Target, the minor tail protein from Caudoviricetes (possibly a single domain of it): MIDAVTASLLNGDHIGHIIEFDWLFPASLVKARVSGELREIHHASEGYVDVWLSNSASGEKEEFSIYVGKKVDVHT

Starting nanobody, numbered sequentially along the chain: EVQLVESGGGLVQPGRSLTLSCAASGFTVILRDTGWYRQAPGKQRELVAAILPRKIYYADSVKGRFTISRDNAKNSIYLQMNSLRPEDTALYYCAAYDSEIDEFYWGQGTQVTVSS

Predicted structure:
């Protein structure tokens, strides 16, 4: 099952789930689809949400800062 | 209606400075990926600088000389261009990305010409 939420609604129940969202590479204007296991979330007053994604096979995390209104698909 | 209006271009001698401005309407700059791109005749459009959440990107060719910034109260983004070189000659575009409709908004461009 995949639930769509805005990034502002990501919370502790989503930790450990695979999430997906669109990503833009500004130099090339290439659009990508980011997917990974949500390990950490940080909410701030700056209009962004920070997320750390990984894969169960890795201890490495990738950090993404996304606007609070960005659509995020959560695999449940 | 979204609009991006660039200003501040012109003809300058090498080594001089210019500040480009981009006034946005119809959206809030702090909530969008925004940036400056440039295109010289016969060349492809290239990134100059972009503001994303928590991160600013610069093209290698402008690092240390150009600075992008934004003013949330004026809903504007700026490009400070120092130590200008002839190879910086191009039409400079302000851009914003709307992820909800997967579209870019582009201004009409402002010409920068650096000539000795």
């Amino acid at each position: 099952m995949i639930d769509a939420v805005t990034a502002s609604l990501l919370n502790g129940d989503h930790i450990g789930h695979i999430i997906e969202f669109d990503w833009l590479f500004p130099a090339s204007l290439v659009k990508a689809r980011v997917s990974g296991e949500l390990r950490e979330i940080h909410h701030a007053s700056e209009g962004y949400v920070d997320v750390w994604l990984s894969n169960s096979a890795s201890g490495e995390k990738e950090e993404f800062s996304i606007y609070v209104g960005k659509k995020v698909d959560v695999h449940t | 209606e979204v609009q991006l209006v660039e200003s501040g271009g012109g003809l300058v001698q090498p080594g001089r400075s210019l500040t480009l401005s981009c006034a946005a309407s119809g959206f809030t700059v702090i909530l969008r990926d925004t940036g400056w791109y440039r295109q010289a005749p016969g060349k492809q459009r290239e990134l100059v600088a972009a503001i994303l959440p928590r991160k600013i990107y610069y093209a290698d060719s402008v690092k240390g000389r150009f600075t992008i910034s934004r003013d949330n109260a004026k809903n504007s983004i700026y490009l400070q261009m120092n130590s200008l070189r002839p190879e910086d000659t191009a039409l400079y575009y302000c851009a914003a990305y709307d992820s909800e409709i997967d579209e870019f908004y582009w201004g009409q461009g402002t010409q920068v010409t650096v000539s000795s």

All structures and outcomes here are computed predictions, unconfirmed by experiment.

## Trial 1: Arg32 to leucine

The first mutation puts leucine in place of Arg32, a residue in the binder's CDR1 loop whose backbone hydrogen-bonds to target Tyr67. The predicted effect on binding, judged against the starting design, is neutral.

Leu32 only grazes Tyr67, while binder Tyr97 picks up a contact with target Lys31. The arginine side chain seems to contribute little in this pose. The starting design remains the running best.

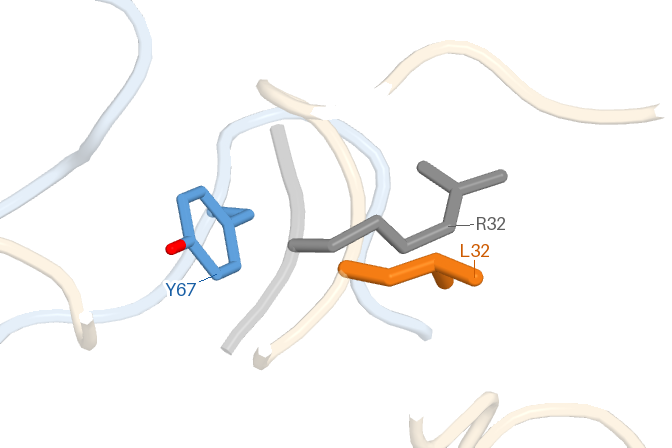
Leucine (orange) in place of Arg32 (gray), with target Tyr67 in blue. Here and below, any dashes link polar atoms that lie close in one sampled model; the text goes by what most predictions agree on, which may be fewer bonds.

## Trial 2: Ala50 to phenylalanine

Binder Ala50, in CDR2, rests against Pro26 in a target loop. By prediction, phenylalanine in place of Ala50 is likely a wash.

The ring meets the same proline, and binder Arg32 now also leans on target Tyr67. There appears to be room for a larger nonpolar side chain, but it finds no new partner. The mutation is not kept.

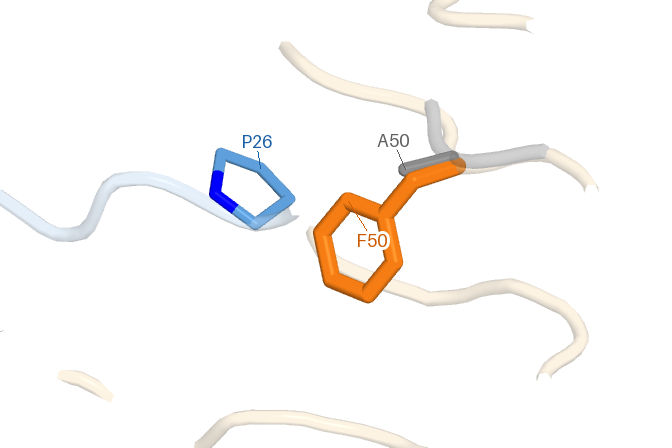
Phenylalanine in place of Ala50, beside target Pro26.

## Trial 3: Arg54 to leucine

This trial puts leucine in place of Arg54 in CDR2. The arginine lies against target Tyr48, Asp50 and Ser65 and forms a salt bridge with the aspartate. For this variant, the predicted affinity declines.

The variant cannot be placed on the target reliably, so its contacts are unknown. A plausible cause is that leucine has no charge to pair with Asp50. Arg54 stays.

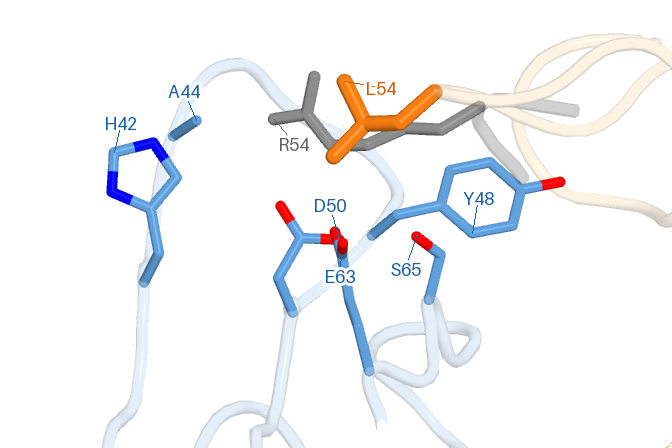
Leucine in place of Arg54, with target residues including Tyr48, Asp50, Glu63 and Ser65.

## Trial 4: Ala50 to glutamate

The binder takes glutamate in place of Ala50, the CDR2 residue that touches target Pro26. The mutation is predicted to make it bind the target worse.

No dependable pose emerges. Since phenylalanine is tolerated here, charge is a likelier problem than size: a carboxylate beside the proline ring would give up water without gaining a partner. The running best is unchanged.

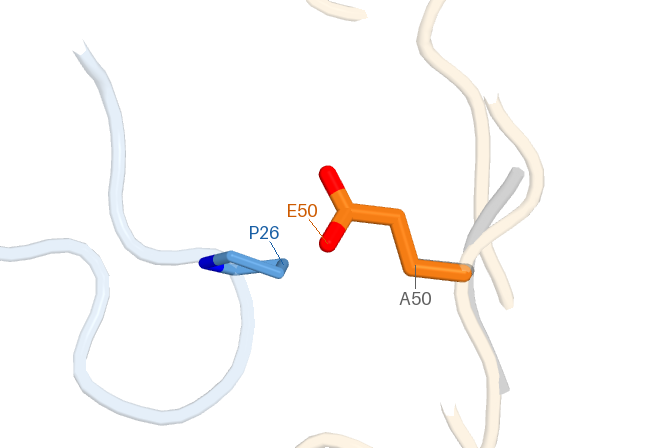
Glutamate in place of Ala50 near target Pro26, with the variant laid onto the earlier design's pose.

## Trial 5: Phe104 to leucine

Binder Phe104, in CDR3, sits against Leu24 and Leu29 on the target's strands. With leucine in place of Phe104, the prediction is a better binder.

Leu104 keeps the contact with Leu29 but no longer reaches Leu24, so the contacts alone do not explain the gain. A smaller aliphatic side chain may fit this hydrophobic patch more easily than a rigid ring. This variant becomes the running best.

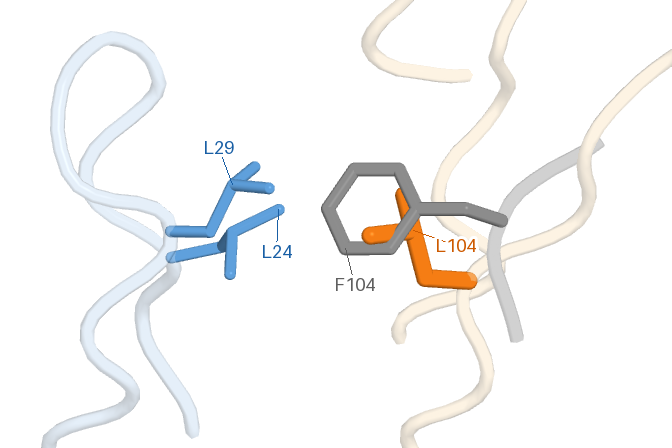
Leucine in place of Phe104, with target Leu24 and Leu29.

## Trial 6: Leu31 to glycine

Next is glycine in place of Leu31, a CDR1 residue that only brushes target Gly47, Tyr67 and Val68. The computed verdict is improved binding.

Gly31 itself lightly touches target Glu46, Gly47, Tyr48, Ile66 and Tyr67, but its neighbours engage. Binder Ile30 meets Glu46, and binder Arg32 lies against Tyr67 with a new hydrogen bond. In CDR2, Leu52 leaves target Pro26, and Pro53 leaves target Ile66 and Tyr67. Less bulk and a freer backbone probably let CDR1 settle closer. Gly31 joins Leu104 in the running best.

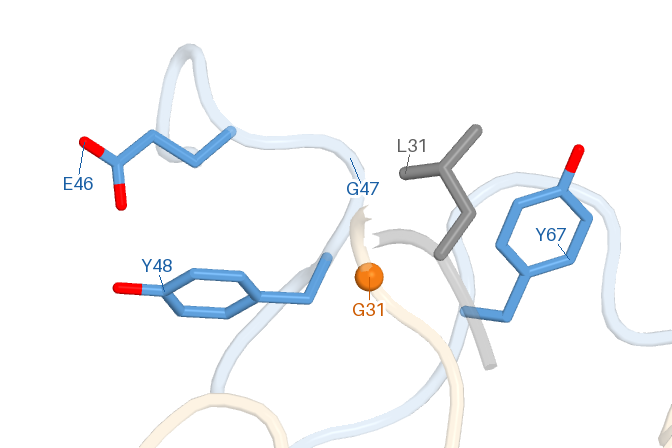
Glycine in place of Leu31 near target Glu46, Gly47, Tyr48 and Tyr67, with the old binder laid onto the new pose.

## Trial 7: Tyr97 to arginine

Binder Tyr97, in CDR3, leans on target Leu24. The predicted effect of arginine in place of Tyr97, judged against the running best, is a large reduction in binding.

The pose is too uncertain for contacts to be read. The mutation trades an aromatic ring for a positive charge beside a leucine and near target Lys70, surroundings that probably suit it poorly. Tyr97 stays.

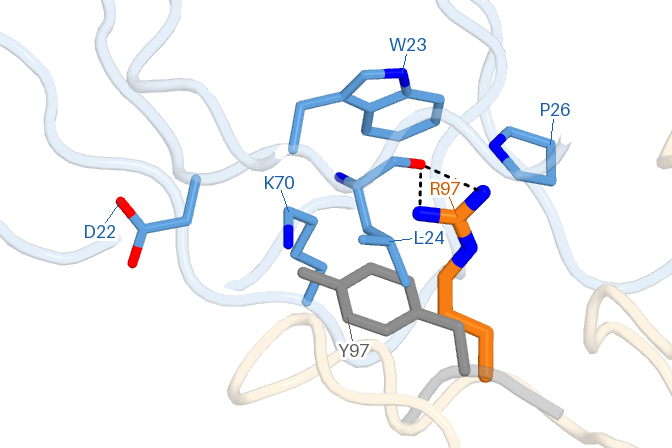
Arginine in place of Tyr97, with target residues including Trp23, Leu24 and Lys70.

## Trial 8: Arg54 to tyrosine

In the running best, Arg54 of CDR2 touches target Tyr48 and forms salt bridges with target Asp50 and Glu63. Tyrosine in place of Arg54 is predicted to be a major setback.

Tyr54 contacts only target Ser65. Neither leucine nor tyrosine stands in for arginine, which suggests that this acidic patch needs a positive charge more than it needs bulk. The mutation is dropped.

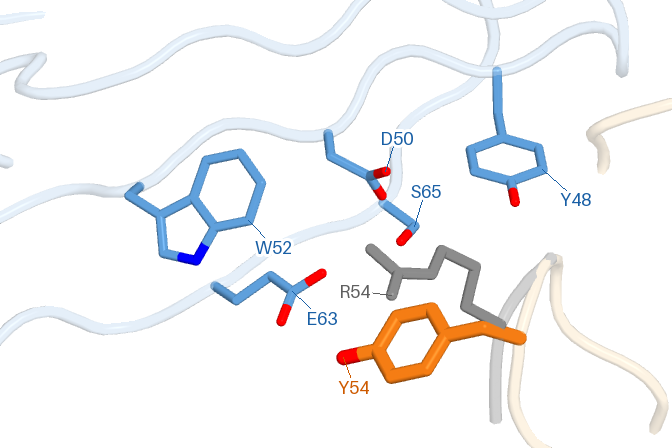
Tyrosine in place of Arg54, with target Tyr48, Asp50, Trp52, Glu63 and Ser65.

## Trial 9: Tyr97 to phenylalanine

Phenylalanine in place of Tyr97 removes just the hydroxyl from the CDR3 ring that meets target Leu24. The modelled affinity declines.

Phe97 still meets Leu24, and binder Arg54 adds a contact with target Ser65, so the contacts leave the decline unexplained. The hydroxyl may suit the polar target residues nearby, such as Lys70. The running best keeps tyrosine.

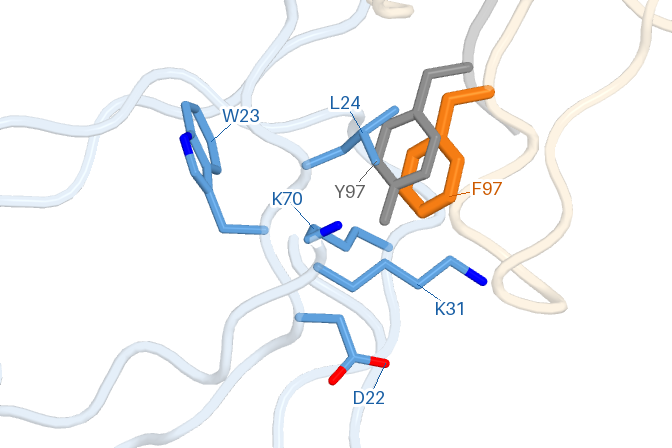
Phenylalanine in place of Tyr97, with target Asp22, Trp23, Leu24, Lys31 and Lys70.

## Trial 10: Arg32 to leucine, beside Gly31

Leucine in place of Arg32 returns, now in a binder carrying Gly31 and Leu104, where the arginine both lies against target Tyr67 and hydrogen-bonds to it. The mutation is expected to make this design bind worse.

Leu32 hardly reaches Tyr67. Binder Ile30 loses target Glu46, binder Glu100 loses Tyr67, and binder Arg54 loses its salt bridge to target Glu63, while the CDR2 contacts shed in trial 6 come back. Arg32 seems to support the pose adopted with Gly31, which would explain why the same mutation is neutral in trial 1. Arg32 stays.

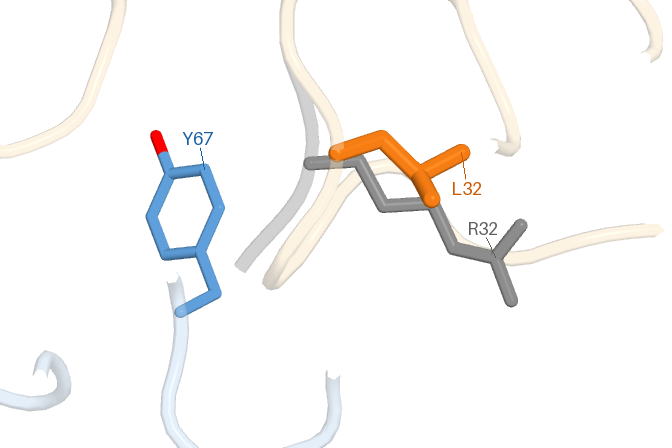
Leucine in place of Arg32 near target Tyr67, with the old binder laid onto the new pose.

## Trial 11: Pro53 to aspartate

Binder Pro53, in CDR2, nestles against target Tyr48 and Ser65. With aspartate in place of Pro53, the prediction is a far worse binder.

There is no trustworthy pose to inspect. Losing the proline ring may loosen CDR2, and a negative charge near target Glu63 could add repulsion. The running best is unchanged.

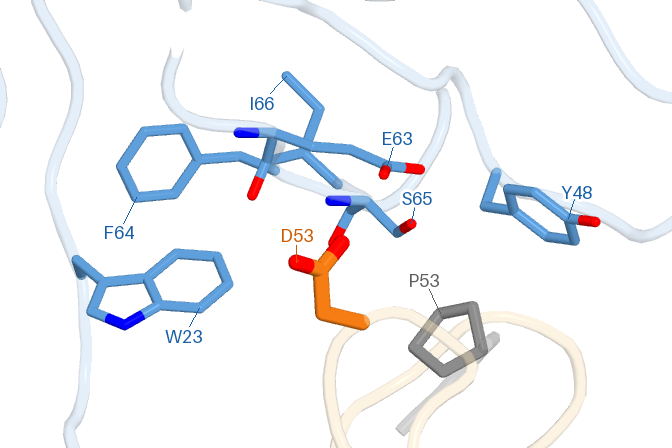
Aspartate in place of Pro53 near target Tyr48, Glu63 and Ser65, with the variant laid onto the earlier design's pose.

## Trial 12: Asp102 to asparagine

This trial puts asparagine in place of Asp102 in CDR3. The aspartate touches target Lys31, forming a salt bridge and a hydrogen bond from its own backbone, and also sits against the like-charged target Asp22. The computed verdict is improved binding.

Asn102 keeps both neighbours and the backbone hydrogen bond, and binder Leu104 now reaches target Leu24. Relief of the repulsion from Asp22 apparently outweighs the lost salt bridge. Asn102 joins Gly31 and Leu104 in the running best.

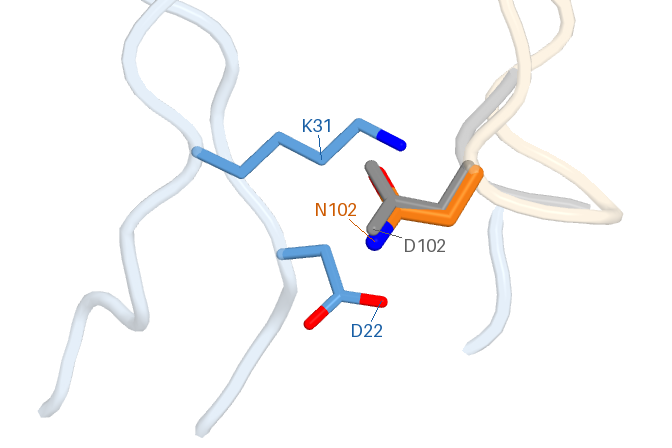
Asparagine in place of Asp102, with target Asp22 and Lys31.

## Trial 13: Ile30 to serine

Binder Ile30, in CDR1, rests on Glu46 in a target loop. The predicted effect of serine in place of Ile30, judged against the running best, is neutral.

Ser30 hydrogen-bonds to the backbone of Glu46, seemingly an even exchange for the nonpolar contact. The mutation is not carried forward.

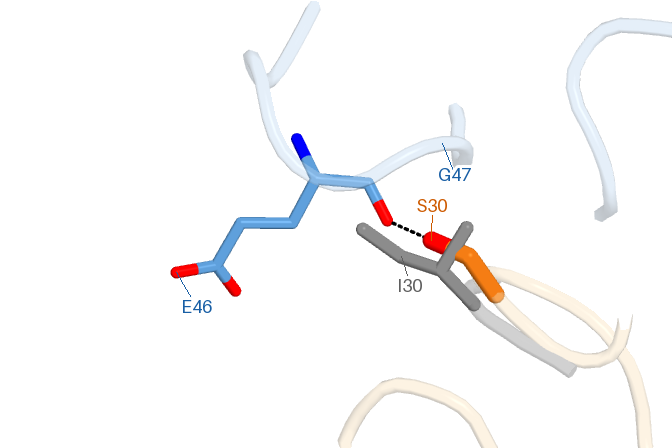
Serine in place of Ile30, with target Glu46 and Gly47.

## Trial 14: Ser99 to tyrosine

Binder Ser99, in CDR3, touches target Lys70. By prediction, tyrosine in place of Ser99 is likely a setback.

Tyr99 spreads across target Tyr67, Gly69 and Lys70. New hydrogen bonds link binder Tyr97 to Lys70 and binder Asn102 to the backbone of target Trp23, and binder Leu52 takes over from Ala50 against target Pro26. In CDR1, however, Ile30 loses target Glu46 and Arg32 loses its hydrogen bond to Tyr67. The ring probably gains its local contacts by shifting the rest of the binder. Ser99 stays.

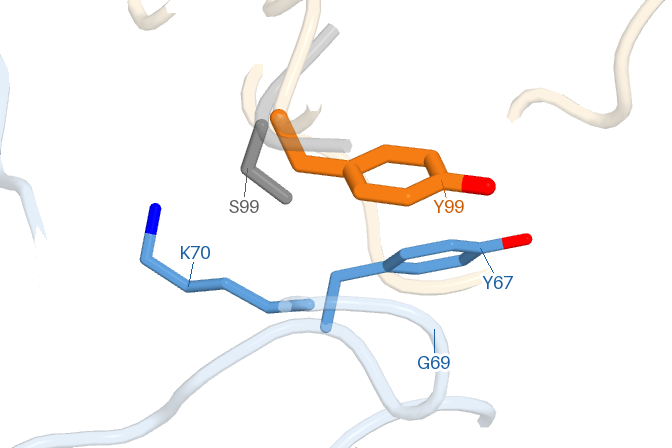
Tyrosine in place of Ser99, with target Tyr67, Gly69 and Lys70.

## Trial 15: Ser99 to valine

Valine in place of Ser99 brings a branched, nonpolar side chain to the same CDR3 contact with target Lys70. For this variant, the predicted affinity declines.

Val99 touches target Tyr67 and Lys70, and binder Tyr97 hydrogen-bonds to that lysine. Binder Asn102 loses its hold on target Lys31, backbone hydrogen bond included, as binder Glu103 moves against Lys31. Both larger residues at position 99 disturb contacts elsewhere, suggesting that a small one fits best. The mutation is dropped.

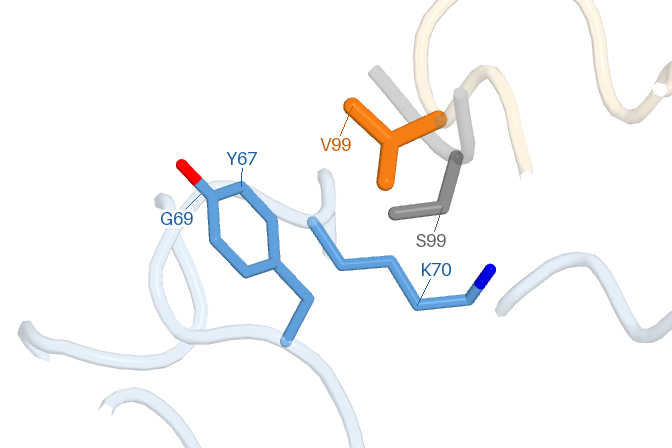
Valine in place of Ser99, with target Tyr67, Gly69 and Lys70.

## Trial 16: Pro53 to serine

The binder takes serine in place of Pro53, where CDR2 meets target Tyr48 and Ser65. The mutation is predicted to make it bind far worse.

Ser53 keeps both contacts and adds a hydrogen bond to the Ser65 backbone. Binder Leu52 gains target Pro26, and binder Arg54 sits less snugly on target Asp50. These modest shifts do not account for so large a drop. As aspartate also fares badly, proline's restraint on the loop backbone is probably what matters. Pro53 stays.

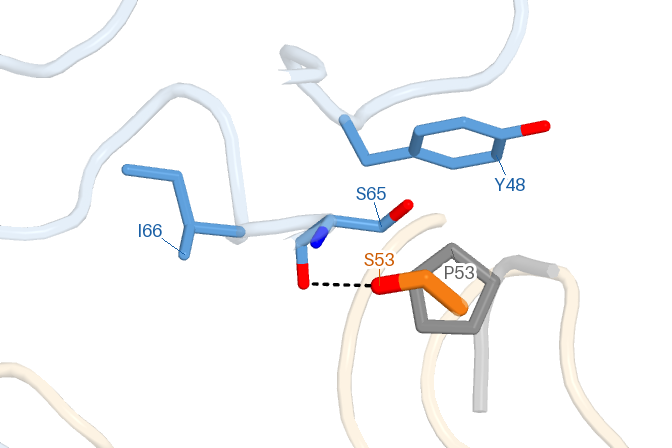
Serine in place of Pro53, with target Tyr48, Ser65 and Ile66.

## Trial 17: Tyr97 to lysine

Lysine in place of Tyr97 puts a flexible, charged side chain where the CDR3 ring meets target Leu24. The prediction is a much worse binder.

Lys97 still touches Leu24, but its charge lies close to target Lys70. Binder Ser99 gains target Tyr67, and binder Asn102 bonds to the backbone of target Trp23. Meanwhile binder Ile30 and Ala50 lose their contacts, and Arg32 loses its hydrogen bond. Repulsion from Lys70 on top of the missing ring would fit both this result and that for arginine. The running best is unchanged.

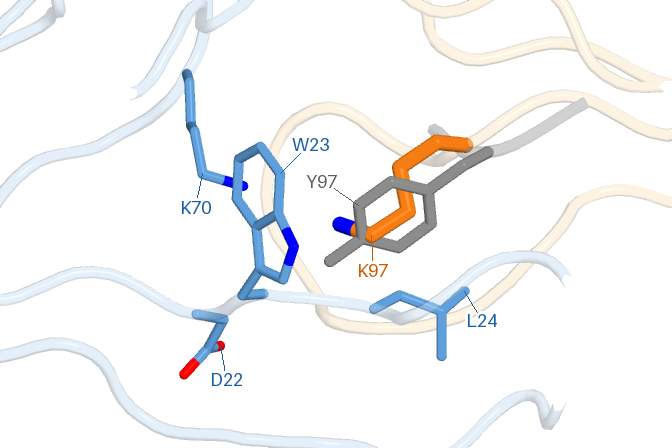
Lysine in place of Tyr97, with target Asp22, Trp23, Leu24 and Lys70.

## Trial 18: Ile30 to glutamate

Here CDR1 carries glutamate in place of Ile30, which rests on target Glu46. The computed verdict is unchanged binding.

Glu30 also lies against Glu46 despite their like charges, and binder Arg54 loses some contact with target Asp50. With serine neutral too, position 30 is probably exposed enough to accept varied chemistry. The running best keeps Ile30.

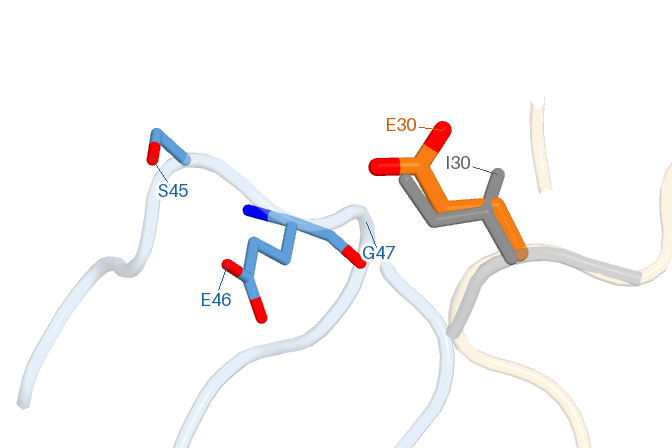
Glutamate in place of Ile30, with target Ser45, Glu46 and Gly47.

## Trial 19: Tyr97 to aspartate

Aspartate in place of Tyr97 sets a short acidic side chain at the CDR3 contact with target Leu24. The predicted effect on binding, judged against the running best, is a reduction.

Asp97 leaves Leu24 and only skims target Lys70. Binder Asn102 bonds to the backbone of target Trp23, but binder Ile30, Ala50 and Arg54 lose packing against target Glu46, Pro26 and Asp50, respectively. Losing the ring is the likely cost, perhaps milder than with lysine or arginine because aspartate does not repel Lys70. Tyr97 stays.

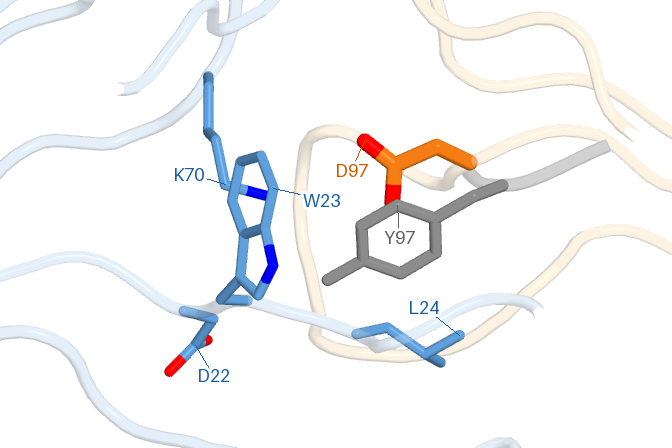
Aspartate in place of Tyr97, with target Asp22, Trp23, Leu24 and Lys70.

## The overall best

The best design has this sequence: EVQLVESGGGLVQPGRSLTLSCAASGFTVIGRDTGWYRQAPGKQRELVAAILPRKIYYADSVKGRFTISRDNAKNSIYLQMNSLRPEDTALYYCAAYDSEINELYWGQGTQVTVSS

It carries glycine in place of Leu31, asparagine in place of Asp102 and leucine in place of Phe104. It is predicted to bind far better than the starting nanobody, with moderate confidence in the modelled interface.

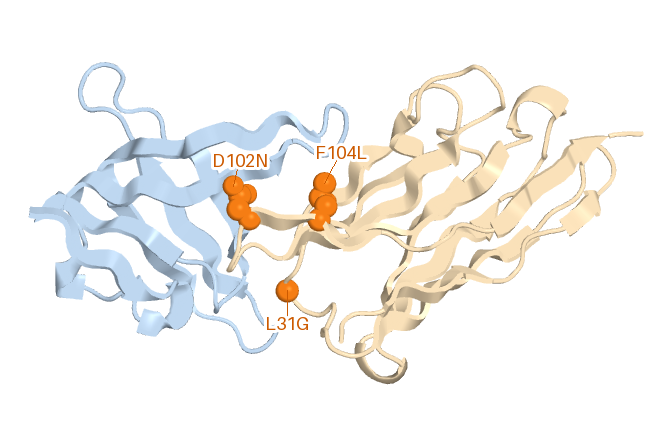
The whole final complex, with the target in pale blue, the binder in pale orange and the mutations to Gly31, Asn102 and Leu104 as orange spheres.

## What this target wants from a binder

The predictions favor keeping binder Pro53, Arg54 and Tyr97 above all. Proline appears to shape CDR2 against target Tyr48 and Ser65, and arginine supplies a long, positive side chain for target Asp50 and Glu63. Tyrosine covers target Leu24, and even phenylalanine does not match it.

In CDR1, they favor glycine at 31 together with arginine at 32, which engages target Tyr67, while position 30 is permissive. In CDR3, they favor a small serine at 99 beside target Lys70, a neutral amide at 102 between target Asp22 and Lys31, and leucine over phenylalanine at 104 against target Leu24 and Leu29. Binder Tyr37, Leu47, Tyr57 and Trp106 line the target stretch from Pro26 to Leu29, though no trial tests them.

The predictions weigh against negative charge at binder positions 50, 53 and 102, uncharged replacements at 54, added bulk at 99, and any charge at 97, especially a positive one. They favor a binder whose loops can all seat together over one that adds contacts at a single residue.